# A Helical Minibinder on the Proline Strand of a DUF985 Domain

A proline is the most distinctive residue of this site. It lies in a strand between an aspartate and a histidine, and its side chain offers a greasy surface but no hydrogen bond. A binder can therefore only pack against it, and must find its polar contacts nearby. The target is a DUF985 domain-containing protein from sordariomycete fungi.

Target sequence: MGELVNSEPDLGTIKPSFTSSSEPENSQSKSLIEALSLDPHIEGGYFRQTDTNPTTIPSPYSSEALSHETLTLSGPAREGYRADTRRLSTTIYYLLTPRHSQGNFHRNRSRVIHTLHRGRGRYVLIHPNGCIESFIVGNAVERGERIQWIVEGDVWKASYLLPNEPDTSHEPNREETGGLLISETVVPGFEYHDHAFLTQEGIRELLKEEQARELDWLVRRSE

The binder is a 65-residue helical minibinder.

Starting design: MIDLAEISFSEAFKLAMRADKLPSDEGERRLAEIEAQIDGSAYPPYQKARLRKEIEDVRKALARR

Here is the predicted structure of the unmutated complex.
Amino acid sequence: MGELVNSEPDLGTIKPSFTSSSEPENSQSKSLIEALSLDPHIEGGYFRQTDTNPTTIPSPYSSEALSHETLTLSGPAREGYRADTRRLSTTIYYLLTPRHSQGNFHRNRSRVIHTLHRGRGRYVLIHPNGCIESFIVGNAVERGERIQWIVEGDVWKASYLLPNEPDTSHEPNREETGGLLISETVVPGFEYHDHAFLTQEGIRELLKEEQARELDWLVRRSE
Amino acid sequence: MIDLAEISFSEAFKLAMRADKLPSDEGERRLAEIEAQIDGSAYPPYQKARLRKEIEDVRKALARR
Repeated sequence: MGELVNSEPDLGTIKPSFTSSSEPENSQSKSLIEALSLDPHIEGGYFRQTDTNPTTIPSPYSSEALSHETLTLSGPAREGYRADTRRLSTTIYYLLTPRHSQGNFHRNRSRVIHTLHRGRGRYVLIHPNGCIESFIVGNAVERGERIQWIVEGDVWKASYLLPNEPDTSHEPNREETGGLLISETVVPGFEYHDHAFLTQEGIRELLKEEQARELDWLVRRSE
Repeated sequence: MIDLAEISFSEAFKLAMRADKLPSDEGERRLAEIEAQIDGSAYPPYQKARLRKEIEDVRKALARR
């Protein structure tokens, strides 16, 4: 009996569950955005900075920004940024909605701890060696869905919204889900200097041509 | 009177998002007022892009009513 062929996920299952639309956000998603004062996020979806630990440590990172593209998009460094220190930790809420259903591939130098609050989604990780990992985040823990997950530094990460209940063969009803709501804790704390988006060239360098084509829809488009 | 120099991006985004609750002509006037000021605002480029996208989508929704 031969060993199992390839432990990587079946990329045929990694497809969007929600299509782009010019419809407004549904009422459930709007309620969350309003109640939590969420704003559009650079990676897609919405977020709110919920904590910035006042304690700092010497930065474990190079003083060089990881990506000039990120800094061009994010604008001037925040007031009080210092290249030689980092906050001990920072936290956000992060929301994907049916209308803004994707967090594009990116990496952070820091470790990120994620906690589920509502909804269901899929995470796709590309490790520096090109290994692909995929898992569902959601409340069905008895079926292997995760309610807490950790992404180590320098791992490429993307995410997208899934329907709350198993799809019975039809498009998800947008009025039935308010989105995927999570918390992220970043250790050491988040700075744009430690962030980069995966480029189309980058994914083609990391993955085989077919794999790169299957995952391209999660790559941020230049604009 | 909306003035992007005097309000945060979060406030501007919420005003655009809520324009779909207004009568179509009033909603479009609000969106146009915000849109005219985006290029001159101090908001980061990604915020300007997301605000433009929101305006575009709400405008289409208003036009379909």

The proline is the target's Pro40. Around it are Asp39, His41 and Tyr46, a helix carrying Lys30, Ile33 and Glu34, and loops that include Ser21 to Glu25, Leu38 and Arg99. The binder's first helix covers Pro40 and the Lys30 helix. Its third helix runs from the His41 region to the Ser21 loop, and a short loop before that helix lies near the target's Leu73 and Ser74. Both the complexes and the outcomes below are computed, not measured; whether any of these designs binds is unknown.

In each round, swaps were made to the working design, which was replaced only when a variant scored above it.

## 1. Arg50Ile

Arg50, on the binder's third helix, packed against the target's Pro40 and His100, and its side chain hydrogen-bonded to the backbone of His41 and Gly45. The swap put isoleucine there. Predicted binding scored far below the working design, so Arg50 stayed. Ile50 still touched Pro40, but the hydrogen bonds were gone. Isoleucine's side chain cannot form them, which probably accounts for much of the drop.

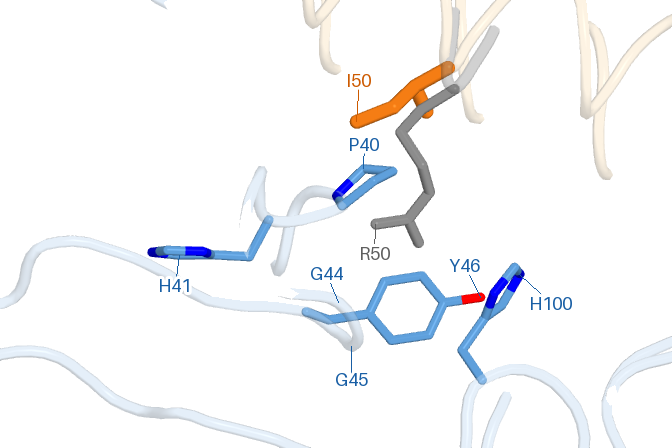
Arg50Ile beside the target's Pro40, His41, Gly45 and His100, with the old side chain in gray, the new one in orange and target residues in blue. The close-ups each come from a single predicted structure, whose polar contacts are dashed; the text goes by what most predictions agree on, which may be fewer bonds.

## 2. Ser10Val and Lys14Glu

Both residues sit on the first helix. Ser10 hydrogen-bonded to the target's Asp39; Lys14 formed a salt bridge with Asp39 and a side-chain hydrogen bond to the backbone of Leu38. The round swapped in valine and glutamate. The pair scored far below the working design in predicted binding and was dropped. The model did not settle on a trustworthy placement, so there are no new contacts to read. A likely factor is that glutamate would bring negative charge towards Asp39, though the two swaps were not separated.

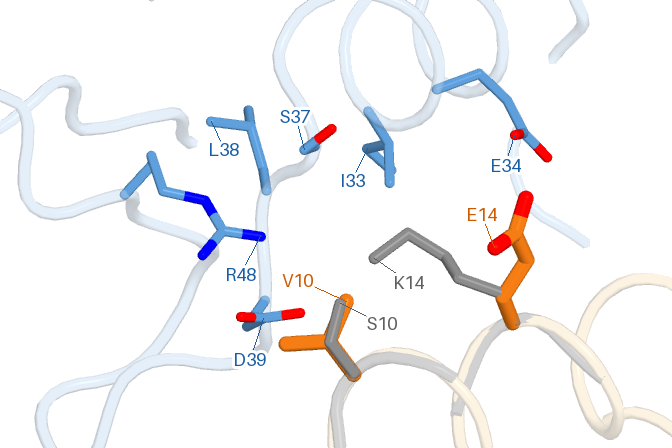
Lys14Glu and Ser10Val, laid onto the earlier design's pose, near the target's Glu34, Leu38 and Asp39.

## 3. Phe9Val and Ala61Ile

Phe9, on the first helix, packed on the target's Pro40. Ala61, far along the third helix, packed on Pro24. The swaps made the first side chain smaller and the second larger. Computed binding came out below the working design, and neither was kept. Val9 now met Asp39 instead of Pro40, while Ile61 stayed on Pro24. Lys14 also lost its polar contacts with Leu38 and Asp39. Valine may simply be too small to cover the proline, but the pair leaves that unproven.

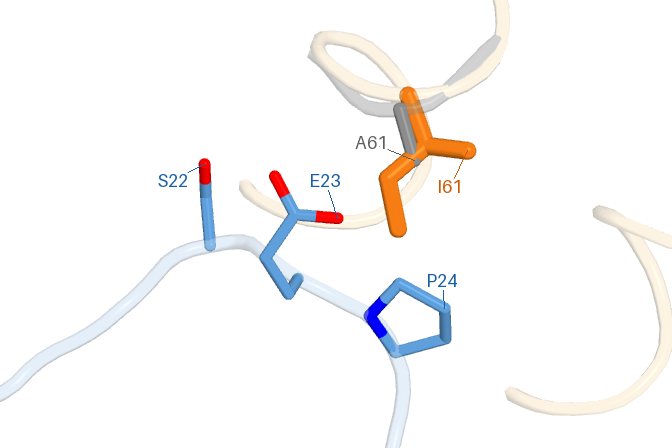
Ala61Ile near the target's Ser22, Glu23 and Pro24.

## 4. Arg18Phe and Ala42Glu

Arg18, on the first helix, formed a salt bridge with the target's Glu34. Ala42, in the loop, had no steady contact with the target. Phenylalanine and glutamate took their places. This variant scored above the working design in predicted binding, and both swaps were carried forward. Phe18 packed across Lys30 and Glu34, and Met17 gained a hydrogen bond from its own backbone to Lys30. Glu42 still touched nothing steadily. The broad aromatic ring may have offered more packing surface than the arginine, but the pair was never split.

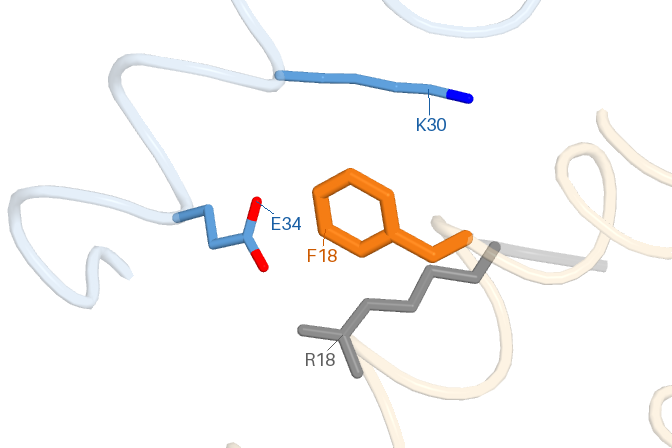
Arg18Phe against the target's Lys30 and Glu34.

## 5. Phe13Tyr and Phe18Asp

Phe13, on the first helix, packed on the target's Pro40 and Tyr46; the newly installed Phe18 lay on Lys30 and Glu34. The swaps were to tyrosine and aspartate. Predicted binding fell far below the working design, which stayed as it was. Tyr13 kept both of its neighbors, whereas Asp18 had no steady contact. The small, charged aspartate cannot replace an aromatic ring's packing, a plausible reason for the loss, although Tyr13 may have contributed.

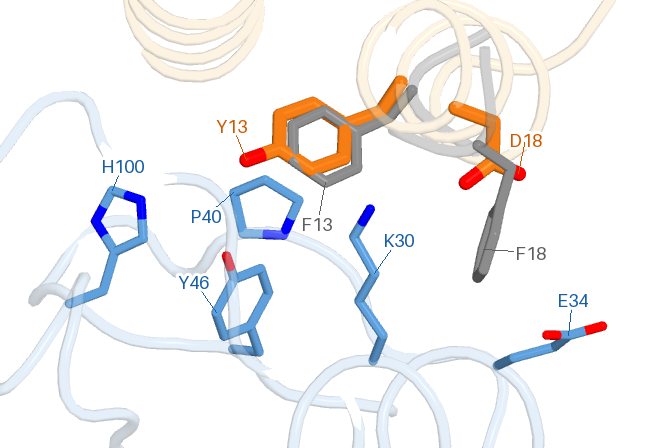
Phe13Tyr and Phe18Asp near the target's Lys30, Glu34, Pro40 and Tyr46.

## 6. Lys21Arg

Lys21, near the end of the first helix, had no steady contact with the target. The swap kept its positive charge but changed the side chain to arginine. The variant scored above the working design in modelled binding, and Arg21 was carried forward. It formed a salt bridge with the target's Glu34. Elsewhere, Arg50 regained its hydrogen bonds to the backbone of His41 and Gly45, and Lys53 gained one to the backbone of Ser21. The new charge pairing is the most direct explanation.

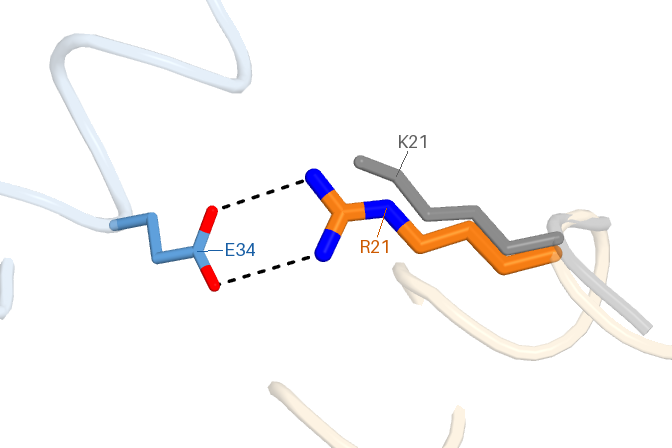
Lys21Arg and the target's Glu34.

## 7. Met17Leu and Lys53Arg

Met17, on the first helix, packed on the target's Lys30, Ile33 and Tyr46 and hydrogen-bonded to Lys30 through its backbone. Lys53, on the third helix, hydrogen-bonded to the backbone of Ser21 while lying close to the like-charged Arg99. Leucine and arginine replaced them. The result scored far below the working design in predicted binding, and neither swap was kept. Leu17 lost Tyr46 and the backbone hydrogen bond; Arg53 kept the contacts of Lys53. Leucine's shorter reach may be to blame, though the swaps came together.

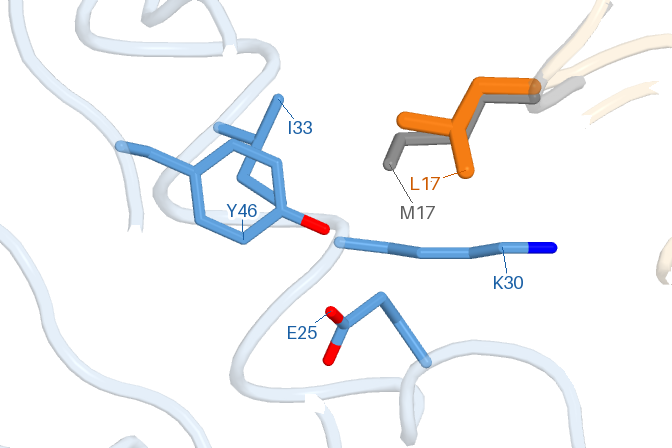
Met17Leu near the target's Glu25, Lys30, Ile33 and Tyr46.

## 8. Arg21Glu, Pro44Arg and Lys53Arg

Arg21 held its salt bridge with the target's Glu34, Pro44 in the loop packed on Ser74, and Lys53 hydrogen-bonded to the backbone of Ser21. The round swapped all three. Computed binding scored far below the working design, and all were dropped. Arg44 did gain hydrogen bonds to the backbone of Ser74 and Pro76, but Glu21 had no steady contact and Arg53 lost its hydrogen bond. Placing a negative charge near Glu34 is a likely part of the problem; the shares cannot be divided.

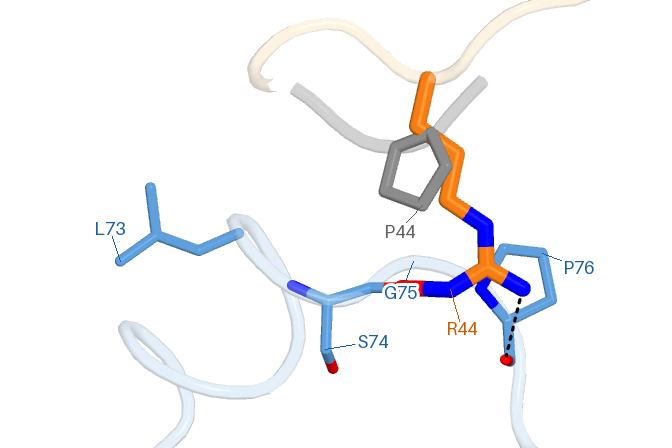
Pro44Arg near the target's Leu73, Ser74, Gly75 and Pro76.

## 9. Lys14Arg, Arg50Tyr and Ala61Leu

Lys14 had its salt bridge with the target's Asp39 and its hydrogen bond to the backbone of Leu38. Arg50 packed on Pro40 and His100 and hydrogen-bonded to the backbone of His41 and Gly45. Ala61 packed on Pro24. With all three swapped, predicted binding scored far below the working design, which was left unchanged. Arg14 kept the polar contacts and added Ser37, and Leu61 still met Pro24. Tyr50 kept its packing but not its hydrogen bonds, a loss it shared with Ile50 and a reasonable suspect here.

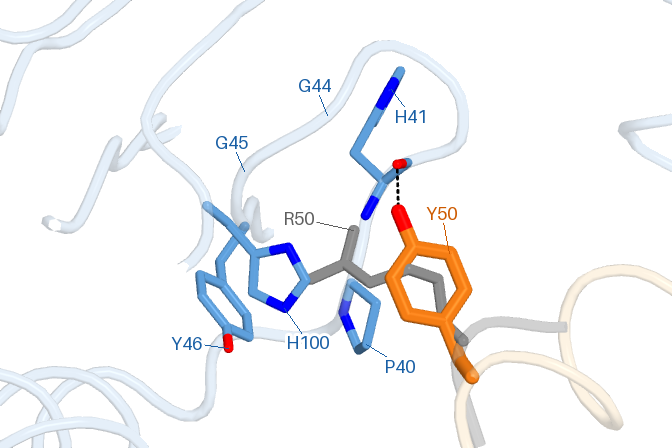
Arg50Tyr beside the target's Pro40, His41, Gly45 and His100.

## 10. Phe18Tyr

Phe18 packed on the target's Lys30 and Glu34. Tyrosine keeps the ring and adds a hydroxyl. Even so, the modelled complex scored far below the working design, and Phe18 stayed. Tyr18 kept both packing contacts and gained a hydrogen bond to the backbone of Lys30, so its own contacts do not explain the drop. Arg50, some distance away, lost its hydrogen bonds to His41 and Gly45, which may be part of it.

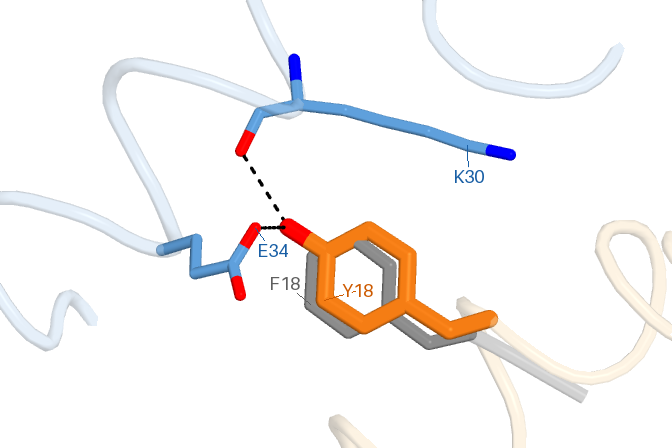
Phe18Tyr against the target's Lys30 and Glu34.

## 11. Pro44Leu

Pro44, in the loop, packed on the target's Ser74. The swap put a more flexible greasy side chain there. In predicted binding the variant scored level with the working design, so Pro44 was kept. Leu44 made only slight contact with Thr72 and Leu73, and the binder's Tyr46 lost its packing on His41 and Ser74. Little was gained at the loop to offset that.

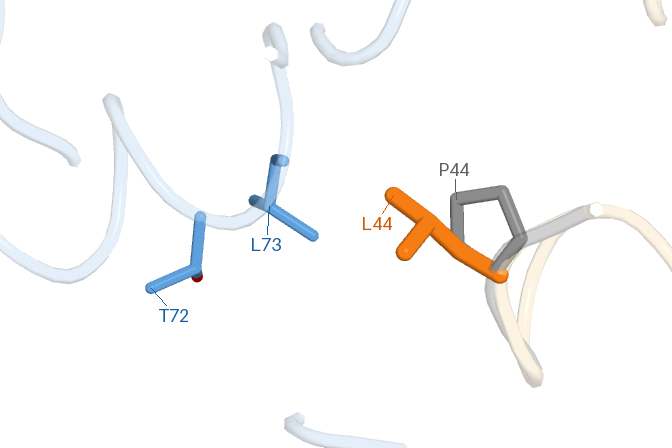
Pro44Leu near the target's Thr72 and Leu73, with the old binder laid onto the new pose.

## 12. Phe9Tyr and Met17Leu

Phe9 packed on the target's Pro40. Met17 touched Lys30, Ile33 and Tyr46, with its backbone hydrogen bond to Lys30. Tyrosine and leucine were swapped in. Computed binding scored far below the working design, and neither was carried forward. Tyr9 still covered Pro40. Leu17 kept the backbone hydrogen bond and reached Glu25, but again lost Tyr46, as it had in round 7. That missing contact may matter, though this pair does not isolate it.

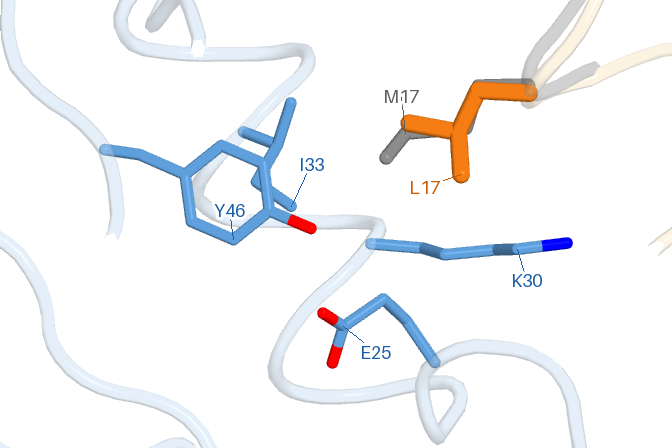
Met17Leu near the target's Glu25, Lys30, Ile33 and Tyr46.

## 13. Phe9Tyr, Ser10Ala and Pro44Leu

Phe9 packed on the target's Pro40, Ser10 hydrogen-bonded to Asp39, and Pro44 lay on Ser74. All three were swapped at once. The variant scored above the working design in predicted binding, and all three were carried forward. Tyr9 stayed on Pro40, Ala10 packed on Asp39, and Leu44 settled on Leu73. The binder's Tyr46 shifted to hydrogen-bond to the backbone of Leu73 and pack on Glu223. Leu44 alone had made no difference in round 11, so the gain probably needed one or both of the other swaps; which one is unresolved.

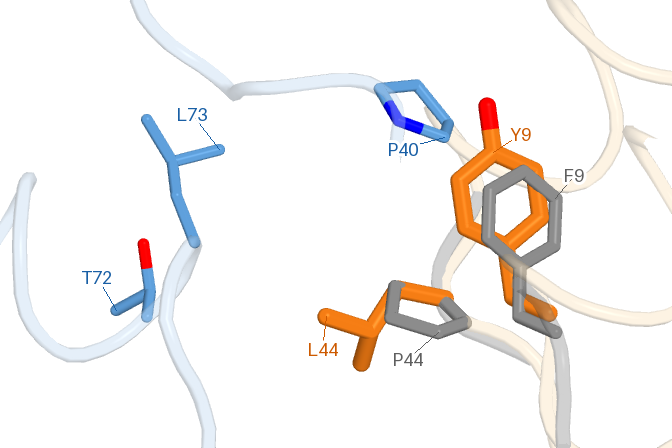
Pro44Leu and Phe9Tyr near the target's Pro40, Thr72 and Leu73, with the old binder laid onto the new pose.

## 14. Leu44Met

Leu44 packed on the target's Leu73. Methionine is similarly greasy but more flexible. Predicted binding was on a par with the working design, and Leu44 stayed. Met44 held the same contact with Leu73, while Arg50 gained a hydrogen bond to the backbone of Ile42 and packing on Glu223. The similar character of the two side chains fits the similar result.

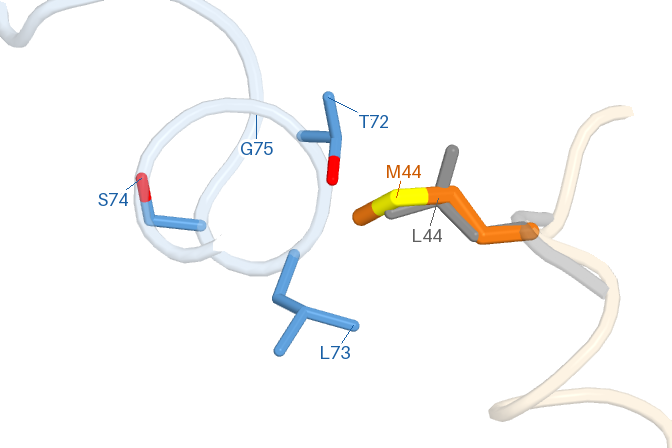
Leu44Met near the target's Thr72, Leu73, Ser74 and Gly75.

## 15. Lys14Met

Lys14 still held its salt bridge with the target's Asp39 and its hydrogen bond to the backbone of Leu38. Methionine has similar length but no charge. The variant scored below the working design in modelled binding, and Lys14 was retained. Met14 packed on Ile33, Asp39 and Tyr46, yet it could not replace the salt bridge, which likely explains the decline.

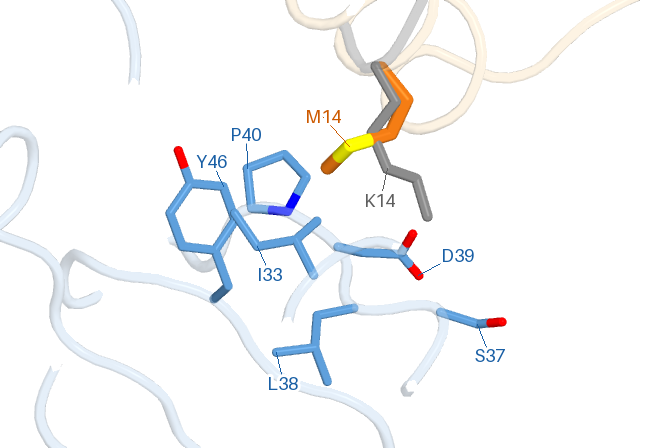
Lys14Met near the target's Ile33, Leu38, Asp39 and Tyr46.

## The design that came out ahead

The best design overall was the one from round 13. It scored far above the starting design in predicted binding and carries Phe9Tyr, Ser10Ala, Arg18Phe, Lys21Arg, Ala42Glu and Pro44Leu.

Final design: MIDLAEISYAEAFKLAMFADRLPSDEGERRLAEIEAQIDGSEYLPYQKARLRKEIEDVRKALARR

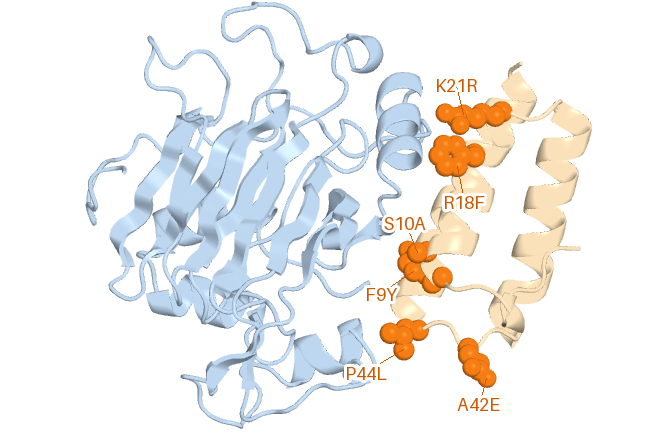
The whole final complex, with the target in pale blue, the binder in pale orange and the side chains that differ from the start as orange spheres.

## What this target wants from a binder

The predictions favor an aromatic residue at position 9 to cover the target's Pro40. Tyrosine is part of the best design, though it also appeared in a losing pair. Position 14 favors lysine, whose charge answers Asp39; losing that charge cost predicted binding even where packing was gained. Position 17 favors methionine, since both variants with leucine fell far short, each alongside another swap.

At position 18, phenylalanine over Lys30 and Glu34 is favored, and even tyrosine was predicted to be much worse. Next to it, arginine at 21 suits Glu34, and a negative charge there is best avoided. Position 50 favors arginine, which can both pack and hydrogen-bond to the strand's backbone; isoleucine and, in a mixed round, tyrosine could not do both. Position 44 tolerates proline, leucine or methionine about equally, so it is a poor place to look for large gains.

The wider lesson is to pair greasy and aromatic surface over Pro40 and the Lys30 helix with positive charges placed to meet Asp39 and Glu34, and to be wary of a swap that keeps its packing but gives up a polar contact.